Shaping a Nanobody Against an Archaeal Ferredoxin Domain

A methionine, flexible and hydrophobic, sat in a short helix near several cysteines of the target, a (2Fe-2S) ferredoxin domain-containing protein from Candidatus Lokiarchaeota. A 125-residue nanobody was modelled against the surface around it. Every structure here was predicted, and every judgment of binding was computed from those predictions rather than measured.

Target sequence: MAKIDLKICCGMNCLAHGGQELLDLVEDNPKYESFIDLTCVECQNTCGERGYNSPVVVINNQVYSNMTAQHLMKLLDKLINDLVAK

Starting nanobody: QVQLQESGGGLVQAGGSLRLSCAASGRTDELNSMGWFRKAPGKEREFVAAILLSTGFTYYADSVKGRFAFSRDNAKNTVYLQMNSLKPEDTAVYYCVALDISTITSRRINITFYWGQGTQVTVSS

A model of the two together, with the target as the first chain:
């Protein structure tokens, strides 16, 4: 069964600058439980270095920087809807 | 649970060097990483450097790469930040930080930050 692969950078800087909120958002929402394969990954040496807007995540091998909770929910909801439609 | 004590701050001329130390005590065997943040007046706190305790991998903010070097002494539960080629812009209170990342049984990723009290570094021109 296909799942959405979500890696959230858990480096010290990323976690301090929004990464914790993204983890909580995914883990606190039952809708995501069956569809998201969530992994906390080590620093990828470029993530979060600017720190002011949002952390780095990787969704199905695509890298996103400056991720916000709102944009993450929108992306995940769309991907889940695409899976369910099949 | 985890206490961090910084030392080694002080006043130094531009171009000079300082070595910061951070001694960790308490439940230190499960820590994921240790690192340093700094806070200058009128600026937000910024990341400086960190070390992954499992592998020894170190990483740095771009502003300090090539000038600062991180190391550790496992026997003493102590990490060090060697600061070379110091600039007035490096003036700040430097905080030692420890990060605990744990997973509670197939479910929740639990993140805990531990912070030291800070040590002042002042770089004069």
């Amino acid at each position: 069964m296909a799942k959405i692969d979500l890696k959230i950078c858990c480096g010290m800087n990323c976690l301090a600058h929004g990464g914790q909120e993204l983890l909580d958002l995914v883990e606190d929402n039952p809708k995501y439980e069956s569809f998201i394969d969530l992994t906390c990954v080590e620093c990828q040496n470029t993530c979060g270095e600017r720190g002011y807007n949002s952390p780095v995540v990787v969704i199905n091998n695509q890298v996103y920087s400056n991720m916000t909770a709102q944009h993450l929910m929108k992306l995940l909801d769309k991907l889940i809807n695409d899976l369910v439609a099949k | 649970q985890v206490q961090l004590q910084e030392s080694g701050g002080g006043l130094v001329q531009a171009g000079g060097s300082l070595r910061l130390s951070c001694a960790a005590s308490g439940r230190t065997d499960e820590l994921n990483s240790m690192g340093w943040f700094r806070k200058a007046p009128g600026k937000e706190r910024e990341f400086v450097a960190a070390i992954l305790l499992s592998t020894g991998f170190t990483y740095y903010a771009d502003s300090v790469k090539g000038r600062f070097a991180f190391s550790r002494d496992n026997a003493k539960n102590t990490v060090y930040l060697q600061m070379n080629s110091l600039k007035p812009e490096d003036t700040a209170v430097y905080y030692c930080v420890a990060l605990d990342i744990s997973t509670i049984t197939s479910r929740r990723i639990n993140i805990t930050f531990y912070w030291g009290q800070g040590t002042q570094v002042t770089v004069s021109s």

Numbering runs sequentially along each chain, without an antibody scheme, and residues belong to the nanobody unless assigned to the target. At the start, that methionine, target Met12, lay against framework Phe37 and against Val97 and Leu99 of CDR3, while Tyr59 of CDR2 hydrogen-bonded to its backbone. The rest of CDR3 reached across target Leu15 toward an acidic patch. Each variant was built from, and compared with, the best design so far, called the working design.

With p.Leu52Ala in CDR2 and p.Leu99Tyr in CDR3, the modelled complex seemed more loosely bound. Alanine still touched target Glu42, and tyrosine kept the leucine's contacts with target Met12 and Leu15 while adding a hydrogen bond to the backbone of target Cys10. These contacts did not explain the decline, and the pair was discarded.

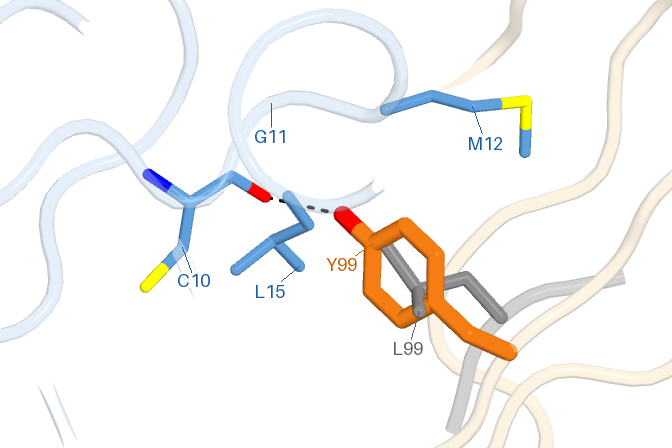
The p.Leu99Tyr mutation is shown with the old side chain in gray, the new one in orange, and target Cys10, Gly11, Met12 and Leu15 in blue. Each close-up shows one of several predicted models, with close polar atoms joined by dashes; the text follows the consensus of the predictions, so the two can differ.

Swapped into the working design, the CDR3 mutations p.Ile109Pro and p.Phe113Tyr were predicted to impair binding. Position 109 lost its backbone hydrogen bond to target Glu27 and its contact with target Leu38, plausibly because proline lacks an amide hydrogen and constrains the loop. Tyr113 only grazed target Leu15, whereas phenylalanine had covered both it and target Ala16. Neither mutation was kept.

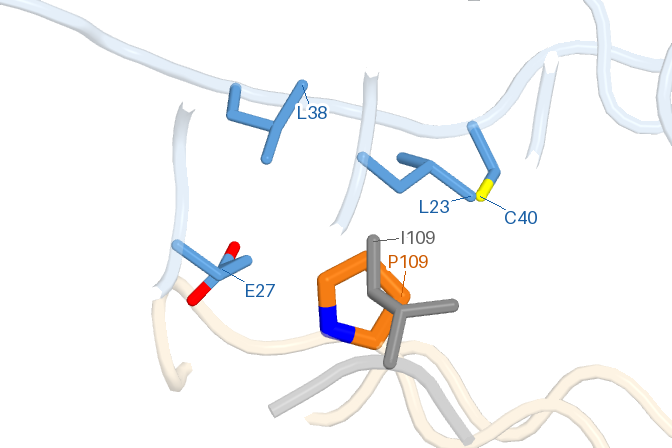
The p.Ile109Pro mutation is shown with target Leu23, Glu27, Leu38 and Cys40.

Versus the working design, the CDR3 variant carrying p.Arg108Ile and p.Phe113Pro was predicted to be by far the weaker binder. It could not be placed reliably on the target and was dropped. Isoleucine could not replace the arginine's salt bridges to target Asp24, Glu27 and Asp28, and proline removed the aromatic ring beside target Leu15, but their separate costs were unknown.

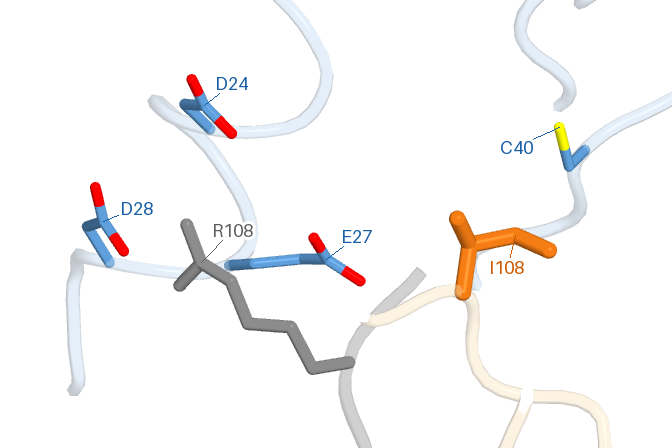
The p.Arg108Ile mutation, with the variant laid onto the earlier design's pose, appears beside target Asp24, Glu27, Asp28 and Cys40.

Once p.Gly35Thr was present in CDR1, the nanobody's hold on the target was expected to loosen greatly. Glycine had just brushed target Met12, and with threonine no dependable arrangement of the complex emerged. A branched side chain may have crowded the methionine or disturbed the nanobody's own packing. Gly35 stayed.

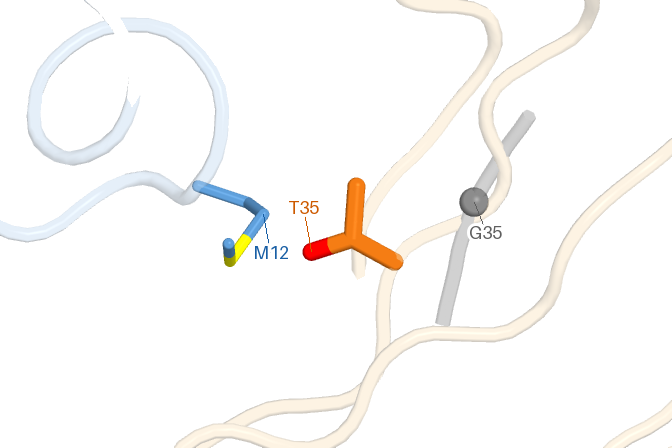
The p.Gly35Thr mutation is shown beside target Met12.

With p.Ser33Phe in CDR1 and p.Arg108Tyr in CDR3, the predicted complex looked less tightly bound. Serine had skimmed target Met12, whereas phenylalanine rested on target Gly11. Tyr108 hydrogen-bonded to the backbone of target Glu27, but the arginine's salt bridges vanished, as did the bond from Tyr59 to target Met12. These losses perhaps outweighed the gains, and both mutations were set aside.

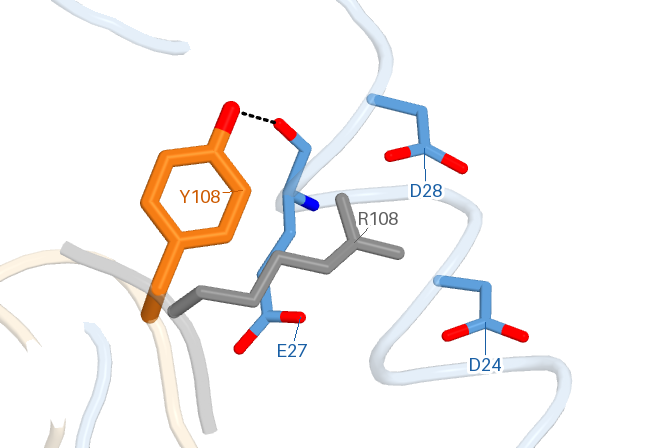
The p.Arg108Tyr mutation is shown with target Asp24, Glu27 and Asp28.

Introduced alone, p.Phe113Tyr did not appreciably alter predicted binding. The side chain traded packing on target Leu15 and Ala16 for a hydrogen bond to target Gln20, and Leu99 and Ile111 lost some packing too. Although not adopted, this variant suggested that proline at 109 had been the main liability when the two were paired.

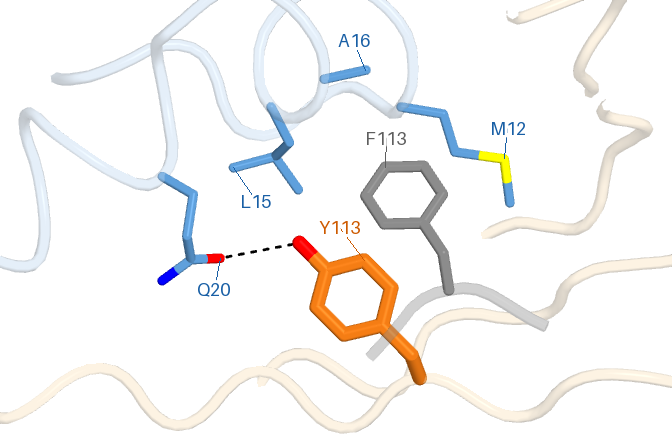
The p.Phe113Tyr mutation is shown with target Met12, Leu15, Ala16 and Gln20.

Compared with the working design, the variant with p.Ala50Tyr in CDR2 and p.Arg107His in CDR3 was computed to be the stronger binder. Alanine had scarcely reached target Met12, but tyrosine lay against both it and target Gly11, probably filling unused space. Position 107 remained at the margin, near target Glu27. Tyr59 gave up its bond to the target backbone and settled against target Asn13. Both mutations entered the working design.

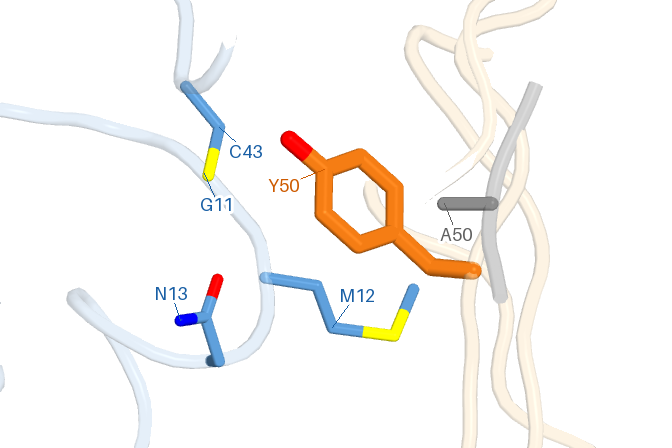
The p.Ala50Tyr mutation is shown with target Gly11, Met12, Asn13 and Cys43.

Given p.Tyr59Lys in CDR2 and p.Ile111Leu in CDR3, the nanobody's grip was expected to slacken. Lysine still met target Asn13 but touched target Glu49 in place of Gly48. Leucine, branched differently from isoleucine, kept target Leu15 and Gln20 but missed target Leu23, and Arg108 lost its salt bridge to target Asp24. The pair was rejected.

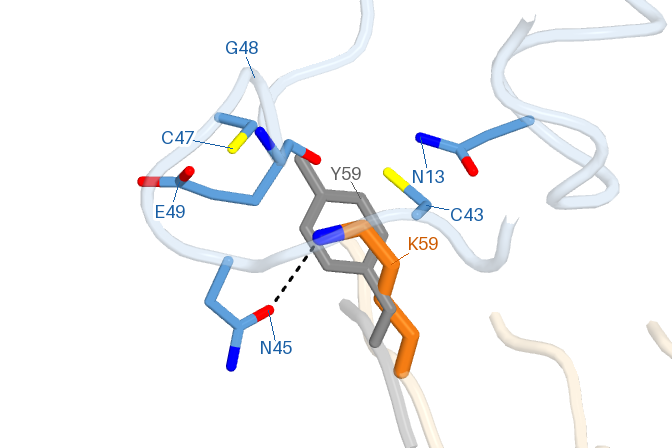
The p.Tyr59Lys mutation is shown with target residues including Asn13, Gly48 and Glu49.

With p.Tyr59Gly and p.Phe113Val, the modelled complex seemed far more loosely bound. Tyr59 had rested on target Asn13 and Gly48, and Phe113 on target Leu15 and Ala16, but neither smaller replacement kept a lasting contact. The nanobody shifted, and Tyr50 left target Gly11. Removing both rings presumably took away too much supporting surface, and the variant was abandoned.

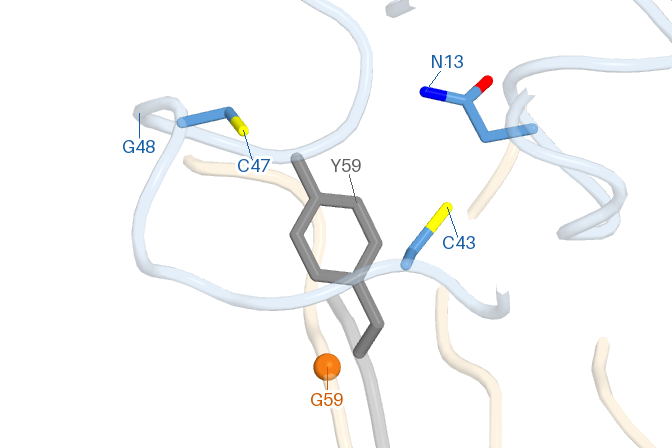
The p.Tyr59Gly mutation is shown with target Asn13, Cys43, Cys47 and Gly48.

Placed in the working design, the CDR2 mutations p.Tyr50Ala and p.Leu52Arg weakened predicted binding. Arginine added a salt bridge to target Glu42, which leucine had simply leaned on, while alanine retained target Met12 but lost target Gly11. The nanobody moved, and Phe57 parted from target Cys43. The new charge pair apparently could not make up for the missing ring, and neither mutation was retained.

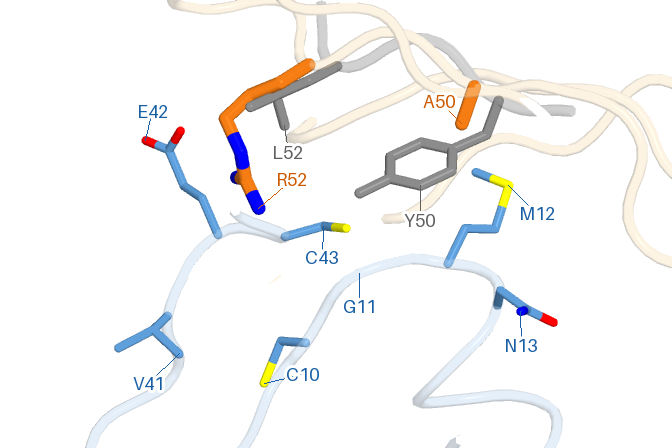
The p.Tyr50Ala and p.Leu52Arg mutations are shown with target residues including Gly11, Met12, Glu42 and Cys43.

Against the working design, the p.Phe113Trp variant was predicted to be the stronger binder. Tryptophan gave up target Ala16 but kept target Leu15, reached target Met12 and hydrogen-bonded to target Gln20. Its indole thus offered packing and a polar bond together, a likely advantage over tyrosine, which had exchanged one for the other. Elsewhere, framework Phe47 met target Met12 and Ser106 paired backbone to backbone with target Leu38, although Arg108 lost its salt bridges to target Asp24 and Asp28. The mutation was carried forward.

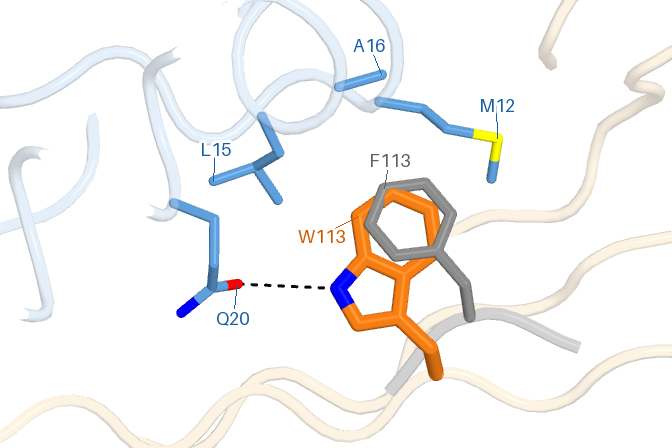
The p.Phe113Trp mutation is shown with target Met12, Leu15, Ala16 and Gln20.

When p.Ser33Thr was present in CDR1, the hold on the target was expected to loosen. Threonine, like serine, only grazed target Met12, while Ile111 lost touch with target Leu23. The local contacts offered no clear reason for the cost of an extra methyl group, and Ser33 remained.

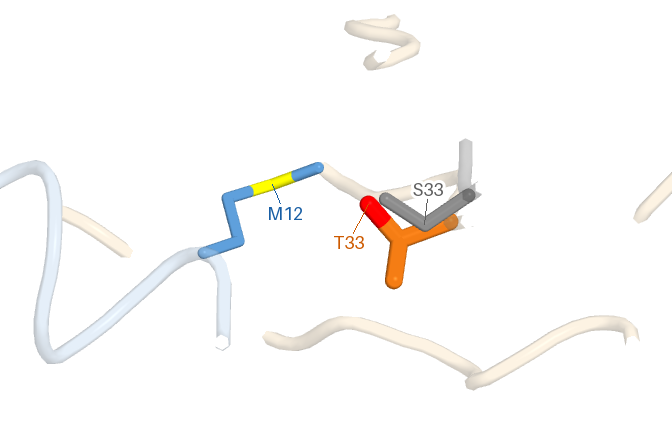
The p.Ser33Thr mutation is shown beside target Met12.

With p.Thr55Ser in CDR2 and p.Ile111Val in CDR3, the computed complex seemed about as tightly bound as before. Serine brushed target Gln44, where threonine had made no lasting contact. The shorter valine kept target Leu15 but lost target Leu23, perhaps offset by Trp113 settling onto target Ala16. The working design was unchanged.

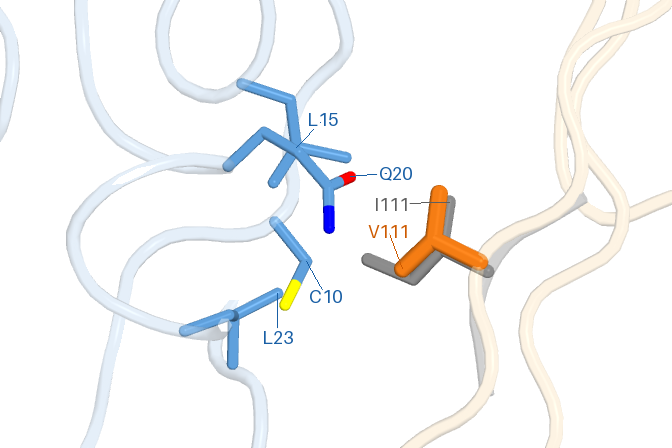
The p.Ile111Val mutation is shown with target Cys10, Leu15, Gln20 and Leu23.

Swapped in by itself, p.Tyr50Ile was predicted to impair binding. Tyrosine had by now spanned target Gly11, Met12 and Cys43, whereas isoleucine reached only the methionine, and Phe57 also lost target Cys43. Hydrophobicity alone therefore seemed insufficient, supporting the idea that the broad ring had driven the earlier gain over alanine. Tyr50 was kept.

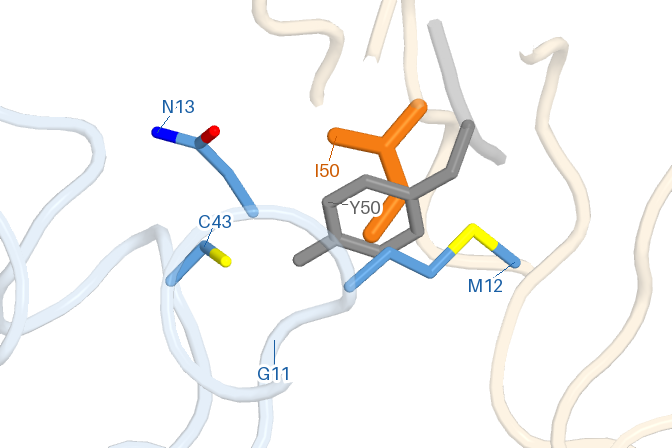
The p.Tyr50Ile mutation is shown with target Gly11, Met12, Asn13 and Cys43.

Versus the working design, the variant with only p.Tyr59Lys was predicted to be a roughly equal binder. Lysine stayed against target Asn13, though without the tyrosine's hydrogen bond to it or contact with target Gly48. A long aliphatic stem evidently could stand in for the ring. This cast suspicion on Leu111 in the earlier pairing, although the background had since changed. Lysine was not adopted.

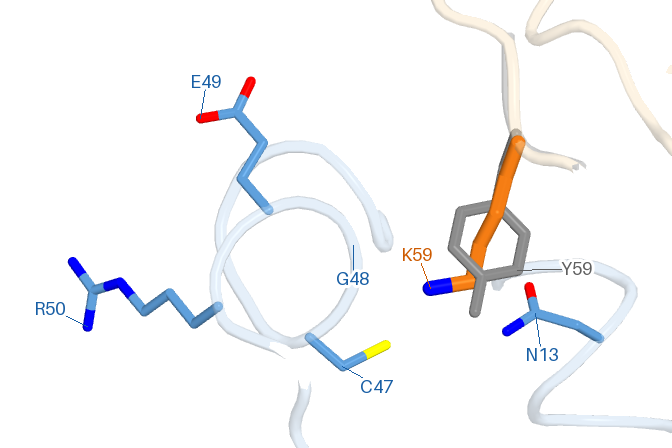
The p.Tyr59Lys mutation is shown with target Asn13, Cys47, Gly48, Glu49 and Arg50.

With p.Leu52Asp in place, the nanobody's grip was expected to hold. Aspartate gave up the leucine's contact with target Glu42, unsurprisingly for like charges, while Arg108 gained a hydrogen bond to the backbone of target Glu27. The lost contact appeared to matter little, but with no overall gain, Leu52 stayed.

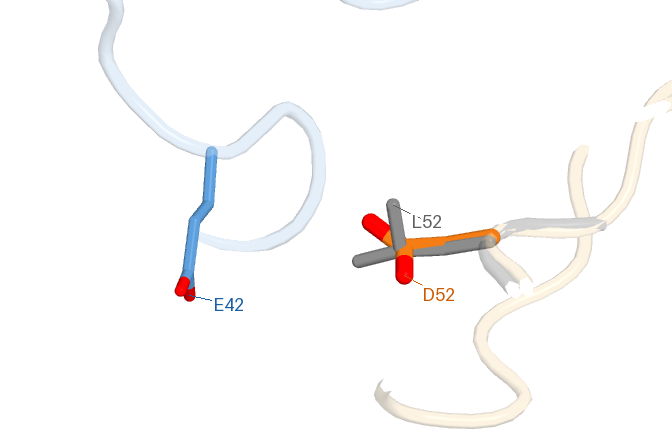
The p.Leu52Asp mutation is shown with target Glu42.

With p.Phe57Tyr in CDR2 and p.Ile111Val in CDR3, the modelled complex seemed about equally tight. Either ring at 57 lay on target Cys43 and Gln44, with no new bond from the hydroxyl. Valine again lost target Leu23 as Trp113 gained target Ala16. Neither mutation was taken up.

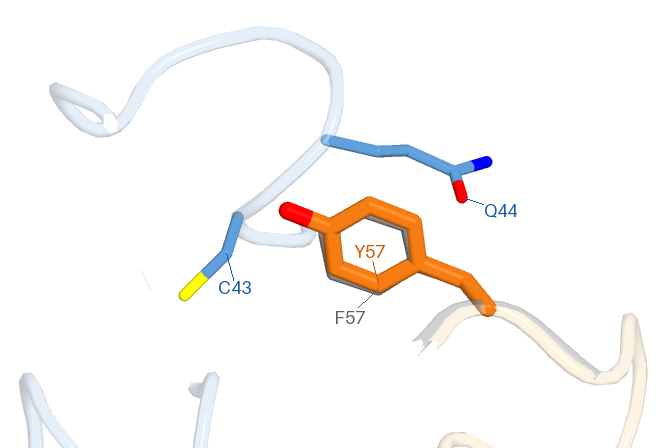
The p.Phe57Tyr mutation is shown with target Cys43 and Gln44.

Introduced into the working design, p.Arg108Gln left predicted binding essentially unaltered. By this stage arginine only skimmed target Glu27, and glutamine made similarly faint contact with target Glu27 and Leu38. The charge seemed dispensable once its salt bridges had gone, and the working design stood.

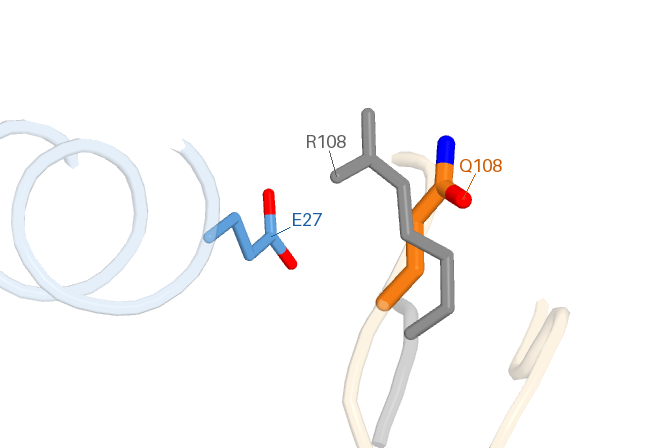
The p.Arg108Gln mutation is shown beside target Glu27.

Relative to the working design, the variant with p.Thr55Ser in CDR2 and p.Asn110Arg in CDR3 was computed to bind about equally well. Serine, unlike threonine, hydrogen-bonded to target Gln44, while position 110 made no persistent contact before or after. A bond at the rim may gain little over bonding to water, and the pair was not kept.

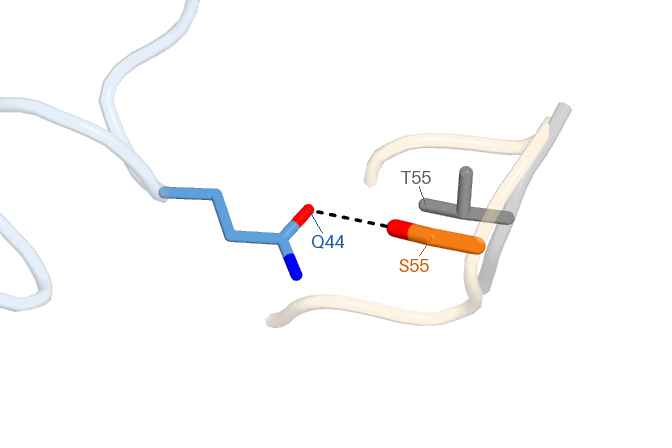
The p.Thr55Ser mutation is shown beside target Gln44.

The best design overall carried p.Ala50Tyr, p.Arg107His and p.Phe113Trp. It was predicted to bind far better than the starting nanobody, although confidence in its modelled interface was only moderate.

Final nanobody: QVQLQESGGGLVQAGGSLRLSCAASGRTDELNSMGWFRKAPGKEREFVAYILLSTGFTYYADSVKGRFAFSRDNAKNTVYLQMNSLKPEDTAVYYCVALDISTITSHRINITWYWGQGTQVTVSS

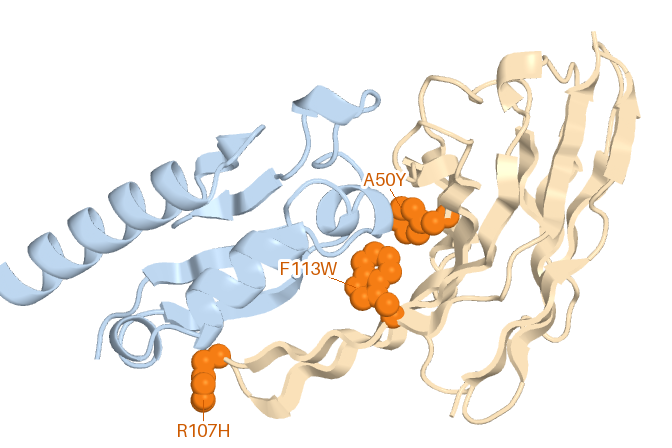
The whole final complex is shown with the target in pale blue, the nanobody in pale orange, and the side chains that differ from the start as orange spheres.

Taken together, the predictions favored a binder that enclosed target Met12 in aromatic and aliphatic side chains, supplied here by Phe37, Phe47, Tyr50, Val97, Leu99 and Trp113. Position 50 did best with a broad ring that also covered target Gly11 and Cys43, and position 113 with an indole that combined packing on target Met12 and Leu15 with a hydrogen bond to target Gln20. Around this center, the models supported an aromatic ring at 57, tyrosine or lysine at 59, beta-branched isoleucine or valine at 111, and backbone hydrogen bonds from Ser106 and Ile109 to target Leu38 and Glu27, respectively.

The predictions disfavored threonine in place of Gly35 or Ser33 and loss of the ring at 50. On the less direct evidence of paired mutations, they also argued against proline at 109 or 113 and against shrinking 59 and 113 together. Positions 52, 55, 108 and 110 tolerated the polar replacements tried in the final background, but new polar bonds at the rim brought no predicted gain, whereas both improvements came with fuller packing around the target's methionine.